Q: What surface of the target does this antibody Fv cover?

A: The target is a bacterial RNA-binding protein, possibly one domain of it. The Fv covers a helix, the loop that follows it and part of a later helix. Every structure and binding effect described here is a computed prediction, not a measurement.

Q: Here is the target: MKHFTLESNMRASIGGAFYPSGYSMVMFPSADDADRIGHRLIENGVSGDEVYLIDAETVLREISPTVSDSDNPLPSAGTDAATVRAYTKLAREGHTGLLVKTKDEAAANQMMELVRTVPYSIAQRYRTLVIEDL

And the starting Fv, numbered sequentially along each chain: VH: QITLKESGPTLVKPTQTLTLTCTFSGFSPVFNNYDDSWIRQPPGKALEWLALIDKDGDKYNNPSLKSRLTVTKDTSKNQVVLTMTNMDPVDTATYYCARSTIPFVFFYWGQGTLVTVSS VL: DIQMTQSPSSLSTSVGDRVTITCRASQGIGNELAWYQQKPGKAPKLLIYEADYLRSGVASRFSGSGSGTDFTFTISSLQPEDVATYFCQQHYGNTATFGQGTKLEIK

Here is the predicted structure of the unmutated complex.
Amino acid sequence: MKHFTLESNMRASIGGAFYPSGYSMVMFPSADDADRIGHRLIENGVSGDEVYLIDAETVLREISPTVSDSDNPLPSAGTDAATVRAYTKLAREGHTGLLVKTKDEAAANQMMELVRTVPYSIAQRYRTLVIEDL
Amino acid sequence: QITLKESGPTLVKPTQTLTLTCTFSGFSPVFNNYDDSWIRQPPGKALEWLALIDKDGDKYNNPSLKSRLTVTKDTSKNQVVLTMTNMDPVDTATYYCARSTIPFVFFYWGQGTLVTVSS
Amino acid sequence: DIQMTQSPSSLSTSVGDRVTITCRASQGIGNELAWYQQKPGKAPKLLIYEADYLRSGVASRFSGSGSGTDFTFTISSLQPEDVATYFCQQHYGNTATFGQGTKLEIK
Repeated sequence: MKHFTLESNMRASIGGAFYPSGYSMVMFPSADDADRIGHRLIENGVSGDEVYLIDAETVLREISPTVSDSDNPLPSAGTDAATVRAYTKLAREGHTGLLVKTKDEAAANQMMELVRTVPYSIAQRYRTLVIEDL
Repeated sequence: QITLKESGPTLVKPTQTLTLTCTFSGFSPVFNNYDDSWIRQPPGKALEWLALIDKDGDKYNNPSLKSRLTVTKDTSKNQVVLTMTNMDPVDTATYYCARSTIPFVFFYWGQGTLVTVSS
Repeated sequence: DIQMTQSPSSLSTSVGDRVTITCRASQGIGNELAWYQQKPGKAPKLLIYEADYLRSGVASRFSGSGSGTDFTFTISSLQPEDVATYFCQQHYGNTATFGQGTKLEIK
């Protein structure tokens, strides 16, 4: 698995919010579960270069600042900013992220077969123009 | 069921060129970022990595064997091919193919094929 | 080139004993070390990668530790089916180098 560093291609063209197009993001209550699922994905044929383990501190340091500090009521589910605020809340509770390259629905479904074997809080697939709940 | 199968000659004369083929089956096409390698083991001796072709087609050869090695990949046939020139009796070994999703971590192995180099 | 020095070259011990095998790299390799088990006439089986990460499906009596240049492989309680040769292998950089192996036998 790779150390996460926020790259420019992981930000939306408008507003600059965290938007890793072509990836899926999962937040786990347990860091050990996140690490284990990431390794099981690798053992089941996912490239190690396409899986990132993102601890709570890294979410707060690198992902959370991509949206404004506004506490405004959320406009709608699935927006770039609302999603990052959800990750931020979960990271403050100690959740660990797992970011996986999922080029299509089949890849996301295969990832989720393993993810569903442990407790997780949120799982989303980032497509070019839409965030899908998994 | 996931399998890797080495095929090719089991007896080669000195100076001849060895060509081995590894055929992959049972791997999901969903996650297809694989590195493929050849590794040999002389009888009773340590494993020796020979060559790797990565998911992007970039090639890496064991420096001790220099330009004797060529590795190629044919994704349409699910095959990786090793060519090794100027064979010598010291090259007598079991030859394995292997597949990785972390560079040089060999998660999947073929059964191996014994290649004997003899007059 | 990265050389891997493995010791001991052979080991004979009893069922239930703790087994320790060491591997030293000629330069720093971080955590990029794997351990393999090989039984006669069979392909190697990956047990551990990233120095200490146990591959899914491998028995919990196997473990690895270390970083940099010095690495240790441990079987907490030897079982009869653990009779095999064990190899370390660096997976750092653009090469792979195996140790010479440790042949493990039961008294």

Does the light-chain E32D variant weaken or strengthen the association?

A: Neither, by prediction. This CDR-L1 position makes no steady target contact with either acidic side chain. The starting design remains the incumbent, the best so far.

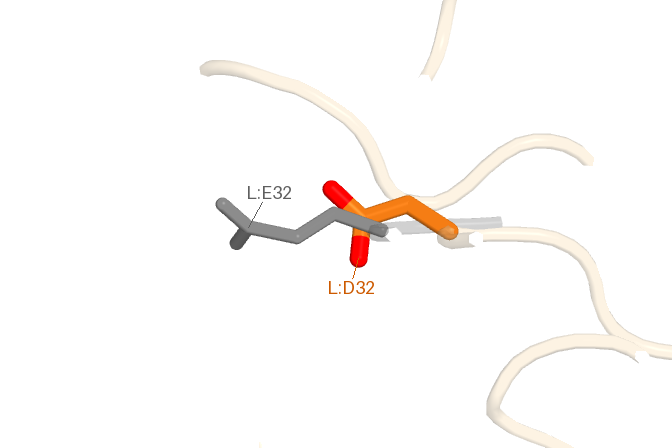
Light-chain E32D, with the old side chain gray and the new orange; target residues, blue in close-ups, are too distant to appear. Each close-up shows one of several predicted models, with close polar atoms joined by dashes; some don't hold up in repeat predictions, and the text doesn't count them.

Q: How does light-chain Y49N bind compared with the incumbent?

A: Far more weakly, in the model. The framework tyrosine lies against target H39 and E43 and hydrogen-bonds to E43. Asparagine probably lacks the reach and surface to replace it, though the variant has no reliable pose to inspect.

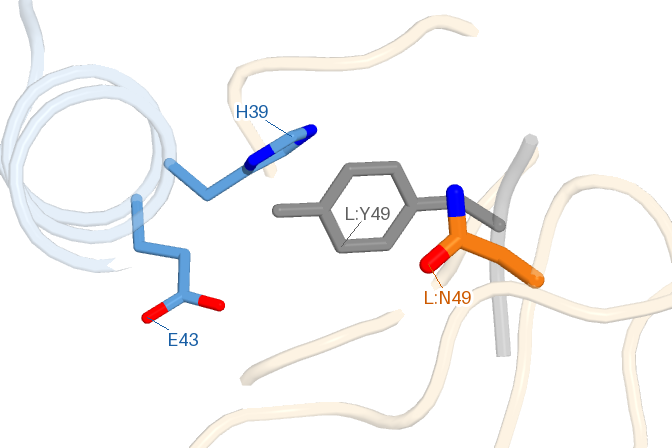
Light-chain Y49N beside target H39 and E43.

Q: Would you expect heavy-chain N33G to help engagement?

A: Yes, it is expected to help, and it becomes the incumbent. The CDR-H1 asparagine touches target S47 and hydrogen-bonds to target E50. Glycine instead forms a backbone-to-backbone hydrogen bond with target G45, while heavy-chain K55 picks up the S47 contact. Removing the side chain may let the backbones approach more closely.

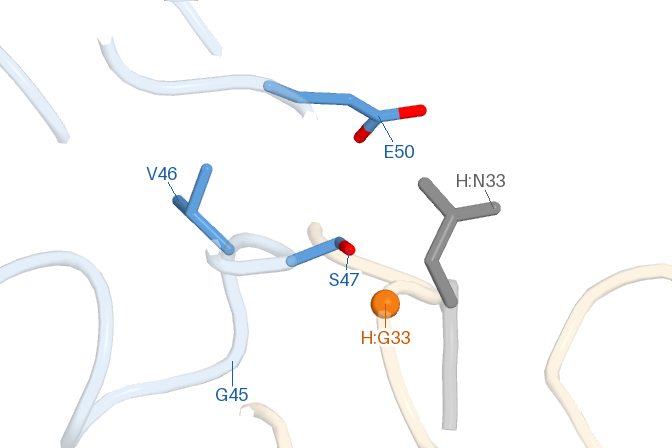
Heavy-chain N33G with target G45, V46, S47 and E50.

Q: Is heavy-chain F31P affinity-enhancing, affinity-reducing or neutral?

A: Strongly affinity-reducing, by prediction. This CDR-H1 phenylalanine spans the target's loop at G45 and V46 and its later helix at A107 and Q110. The variant cannot be placed with confidence. Proline removes the ring and constrains the backbone, and either could matter.

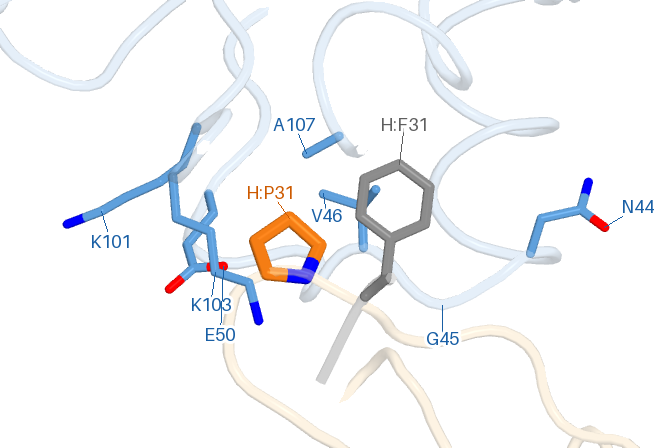
Heavy-chain F31P laid onto the earlier design's pose, near target G45, V46 and A107.

Q: How does heavy-chain P103K stack up against the incumbent?

A: Ahead on predicted binding, so it is carried forward. Neither residue at this CDR-H3 position touches the target consistently, so the contacts do not explain the gain.

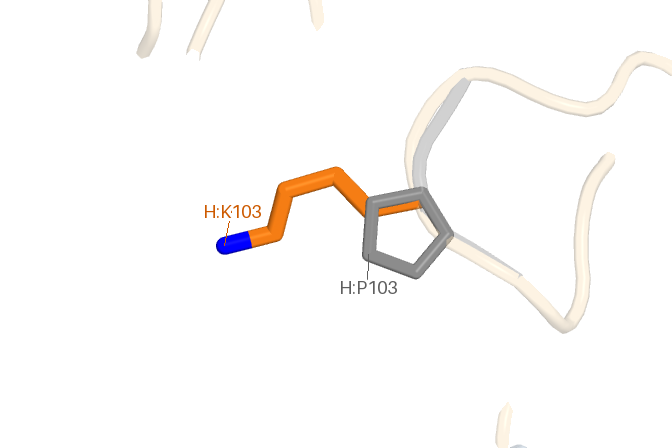
Heavy-chain P103K, with no target residue near enough to draw.

Q: Before I order heavy-chain T101V, does it hurt binding?

A: Yes, predicted binding suffers badly. The CDR-H3 threonine hydrogen-bonds to the backbone of target I42 and nestles against I42, G45 and V46. Valine keeps the packing on I42 and G45 and a backbone bond to target G48, but loses the I42 hydrogen bond and the V46 contact. Since the side chains are similar in size, the missing hydroxyl is the likely cause.

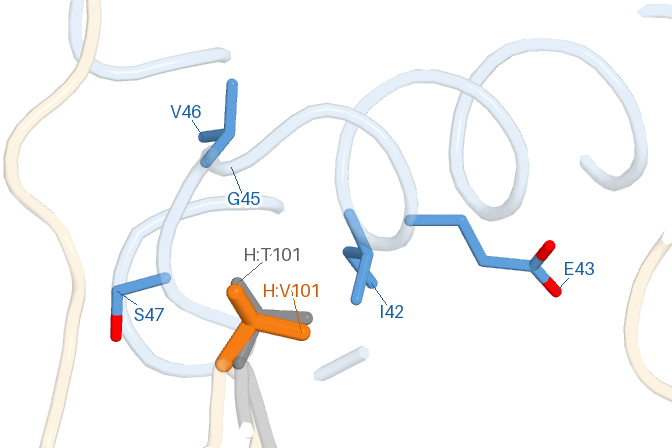
Heavy-chain T101V with target I42, G45 and V46.

Q: Does heavy-chain K55V weaken or strengthen the association?

A: It is predicted to do neither, and lysine stays. CDR-H2 gives up its contact with target S47 and its salt bridge to target D49. Elsewhere, heavy-chain F31 gains contact with target L41, and light-chain E50 loses its bond to target M1. The salt bridge appears dispensable.

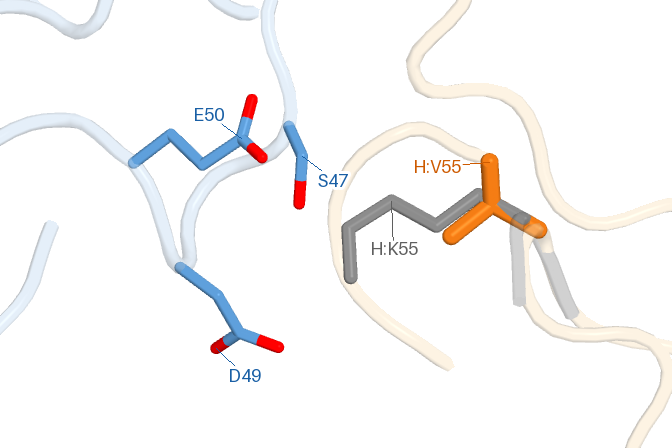
Heavy-chain K55V near target S47, D49 and E50.

Q: Describe how light-chain S56N binds compared with the incumbent.

A: About equally in the model, so it is not kept. The backbone hydrogen bond from this CDR-L2 position to target E43 survives. Serine's side-chain bond to E43 gives way to contact with target R40, perhaps an even trade.

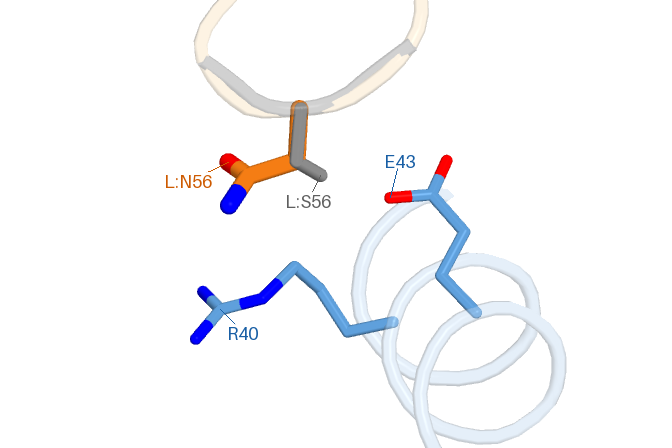
Light-chain S56N with target R40 and E43.

Q: Would you expect light-chain E50Y to help?

A: No, it is expected to hinder engagement. The CDR-L2 glutamate hydrogen-bonds to target H39 and the backbone of target M1, whereas tyrosine only rests against H39. Neighbouring light-chain Y49 gains a bond to H39 but loses its packing on target E43. The bulkier ring may suit this polar spot less well.

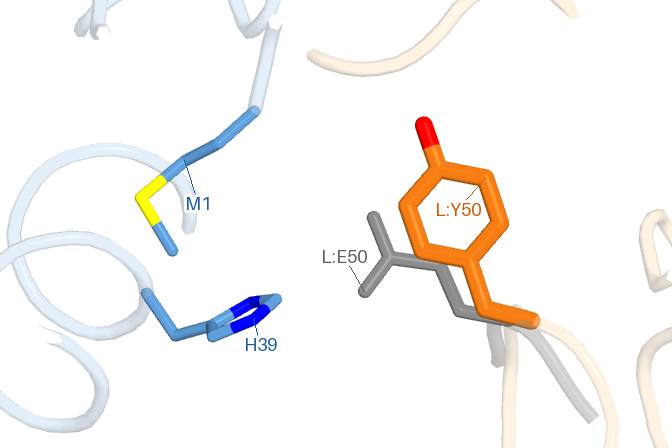
Light-chain E50Y beside target M1 and H39.

Q: How would you classify heavy-chain V30D together with light-chain Y49N?

A: As sharply affinity-reducing in the prediction, with no dependable pose. Heavy-chain V30 normally sits against target A106, A107 and Q110, a partly nonpolar patch that may disfavor a charge. But light-chain Y49N, which removes the ring from target H39 and E43, is very damaging alone, so the aspartate's share is unknown.

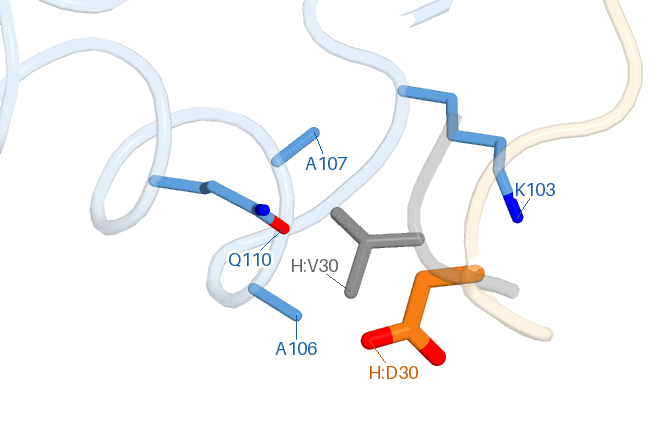
Heavy-chain V30D laid onto the earlier design's pose, near target K103, A106, A107 and Q110.

Q: Where does heavy-chain F31V stand against the incumbent?

A: Far behind on computed binding. The ring's contacts with target G45, V46, A107 and Q110 give way to a backbone hydrogen bond to target K103. Heavy-chain N32 now touches and bonds to target E50, but the bonds from heavy-chain G33 to target G45 and from light-chain E50 to target M1 disappear. Valine, like proline, seems too small to bridge loop and helix.

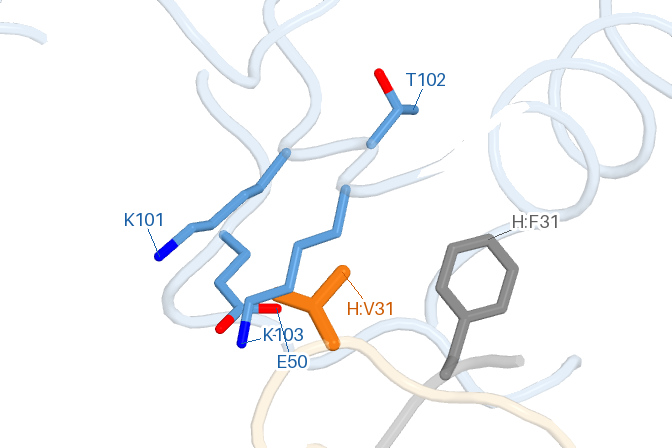
Heavy-chain F31V, with the old binder laid onto the new pose, near target E50 and K103.

Q: Before heavy-chain Y34L goes on the order sheet, does it hurt binding?

A: Yes, modelled binding suffers. The CDR-H1 tyrosine lies against target G45, which leucine only grazes. Glycine leaves the backbone exposed, and a flat ring probably covers it better than a branched side chain.

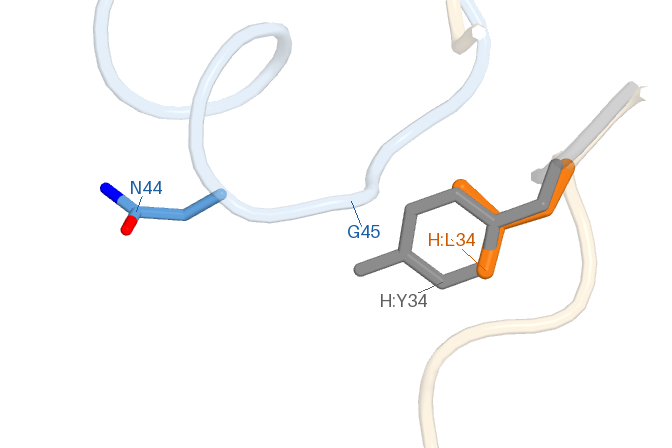
Heavy-chain Y34L beside target N44 and G45.

Q: Does heavy-chain F107Y weaken or strengthen the association?

A: It weakens the predicted association. Either ring at this CDR-H3 position presses against target E43, so the contacts leave the cost of the added hydroxyl unexplained.

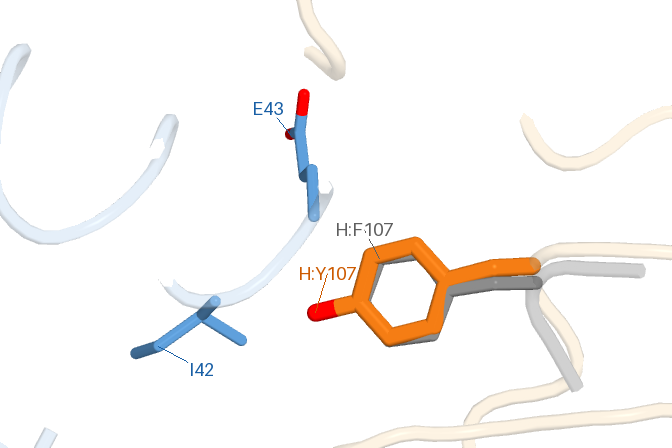
Heavy-chain F107Y with target I42 and E43.

Q: Describe how heavy-chain Y34W with light-chain H91N binds compared with the incumbent.

A: More tightly, by prediction, and both substitutions are kept. Tryptophan retains the contact with target G45 and extends to N44, consistent with a preference for a broad ring. Light-chain position 91, in CDR-L3, has no lasting target contact before or after. Neither substitution appears alone, so the credit cannot be assigned.

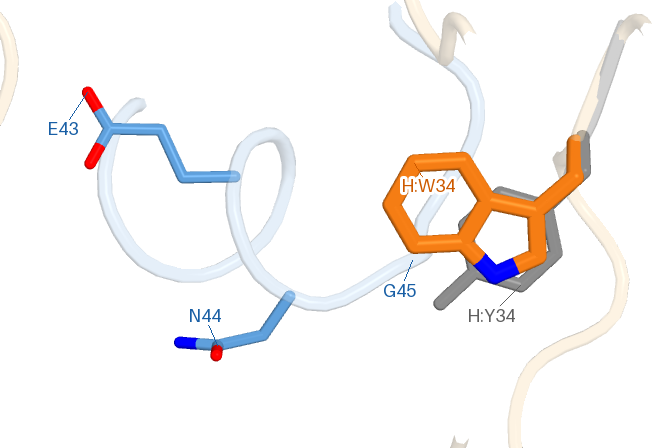
Heavy-chain Y34W with target E43, N44 and G45.

Q: Would you expect heavy-chain Y108H to help engagement?

A: No, predicted engagement seems unaffected, and the incumbent stays. Both tyrosine and histidine merely brush target E43 from CDR-H3, so little appears to be at stake.

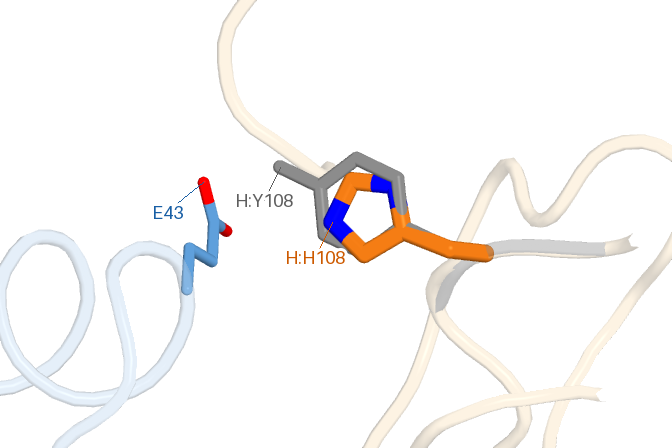
Heavy-chain Y108H near target E43.

Q: Which design comes out best overall?

A: The one carrying heavy-chain N33G, Y34W and P103K with light-chain H91N. It is predicted to bind far better than the start, with a confidently modelled interface.

Its sequence is: VH: QITLKESGPTLVKPTQTLTLTCTFSGFSPVFNGWDDSWIRQPPGKALEWLALIDKDGDKYNNPSLKSRLTVTKDTSKNQVVLTMTNMDPVDTATYYCARSTIKFVFFYWGQGTLVTVSS VL: DIQMTQSPSSLSTSVGDRVTITCRASQGIGNELAWYQQKPGKAPKLLIYEADYLRSGVASRFSGSGSGTDFTFTISSLQPEDVATYFCQQNYGNTATFGQGTKLEIK

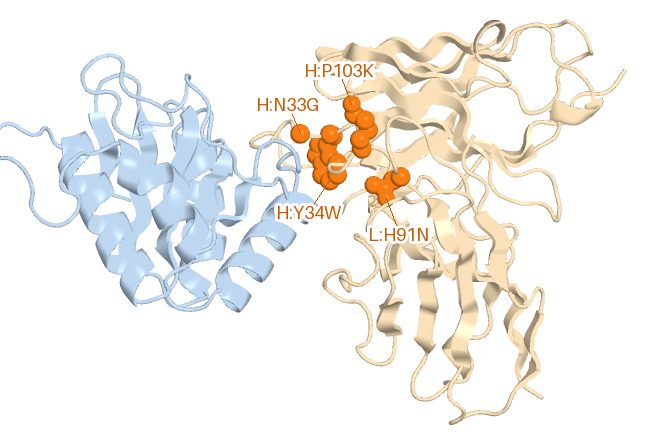
The final complex, with the target pale blue, the binder pale orange and side chains that differ from the start as orange spheres.

Q: What does this target want from a binder?

A: The predictions favor a close fit to the backbone around target G45. On the heavy chain, that means glycine at 33, an aromatic ring at 34, threonine's hydroxyl at 101, and phenylalanine at 31 bridging to the later helix beside V30. They also prefer lysine to proline at heavy-chain 103, for unclear reasons. Along target H39 and E43, they favor light-chain Y49 for both packing and hydrogen bonding, light-chain E50 as a polar partner, and the plain ring of heavy-chain F107.

They argue against shrinking heavy-chain F31 or light-chain Y49, removing the hydroxyl of heavy-chain T101, placing leucine at heavy-chain 34, or placing tyrosine at heavy-chain 107 or light-chain 50. Light-chain 32 and 56 and heavy-chain 55 and 108 tolerate the substitutions tried, with no predicted gain.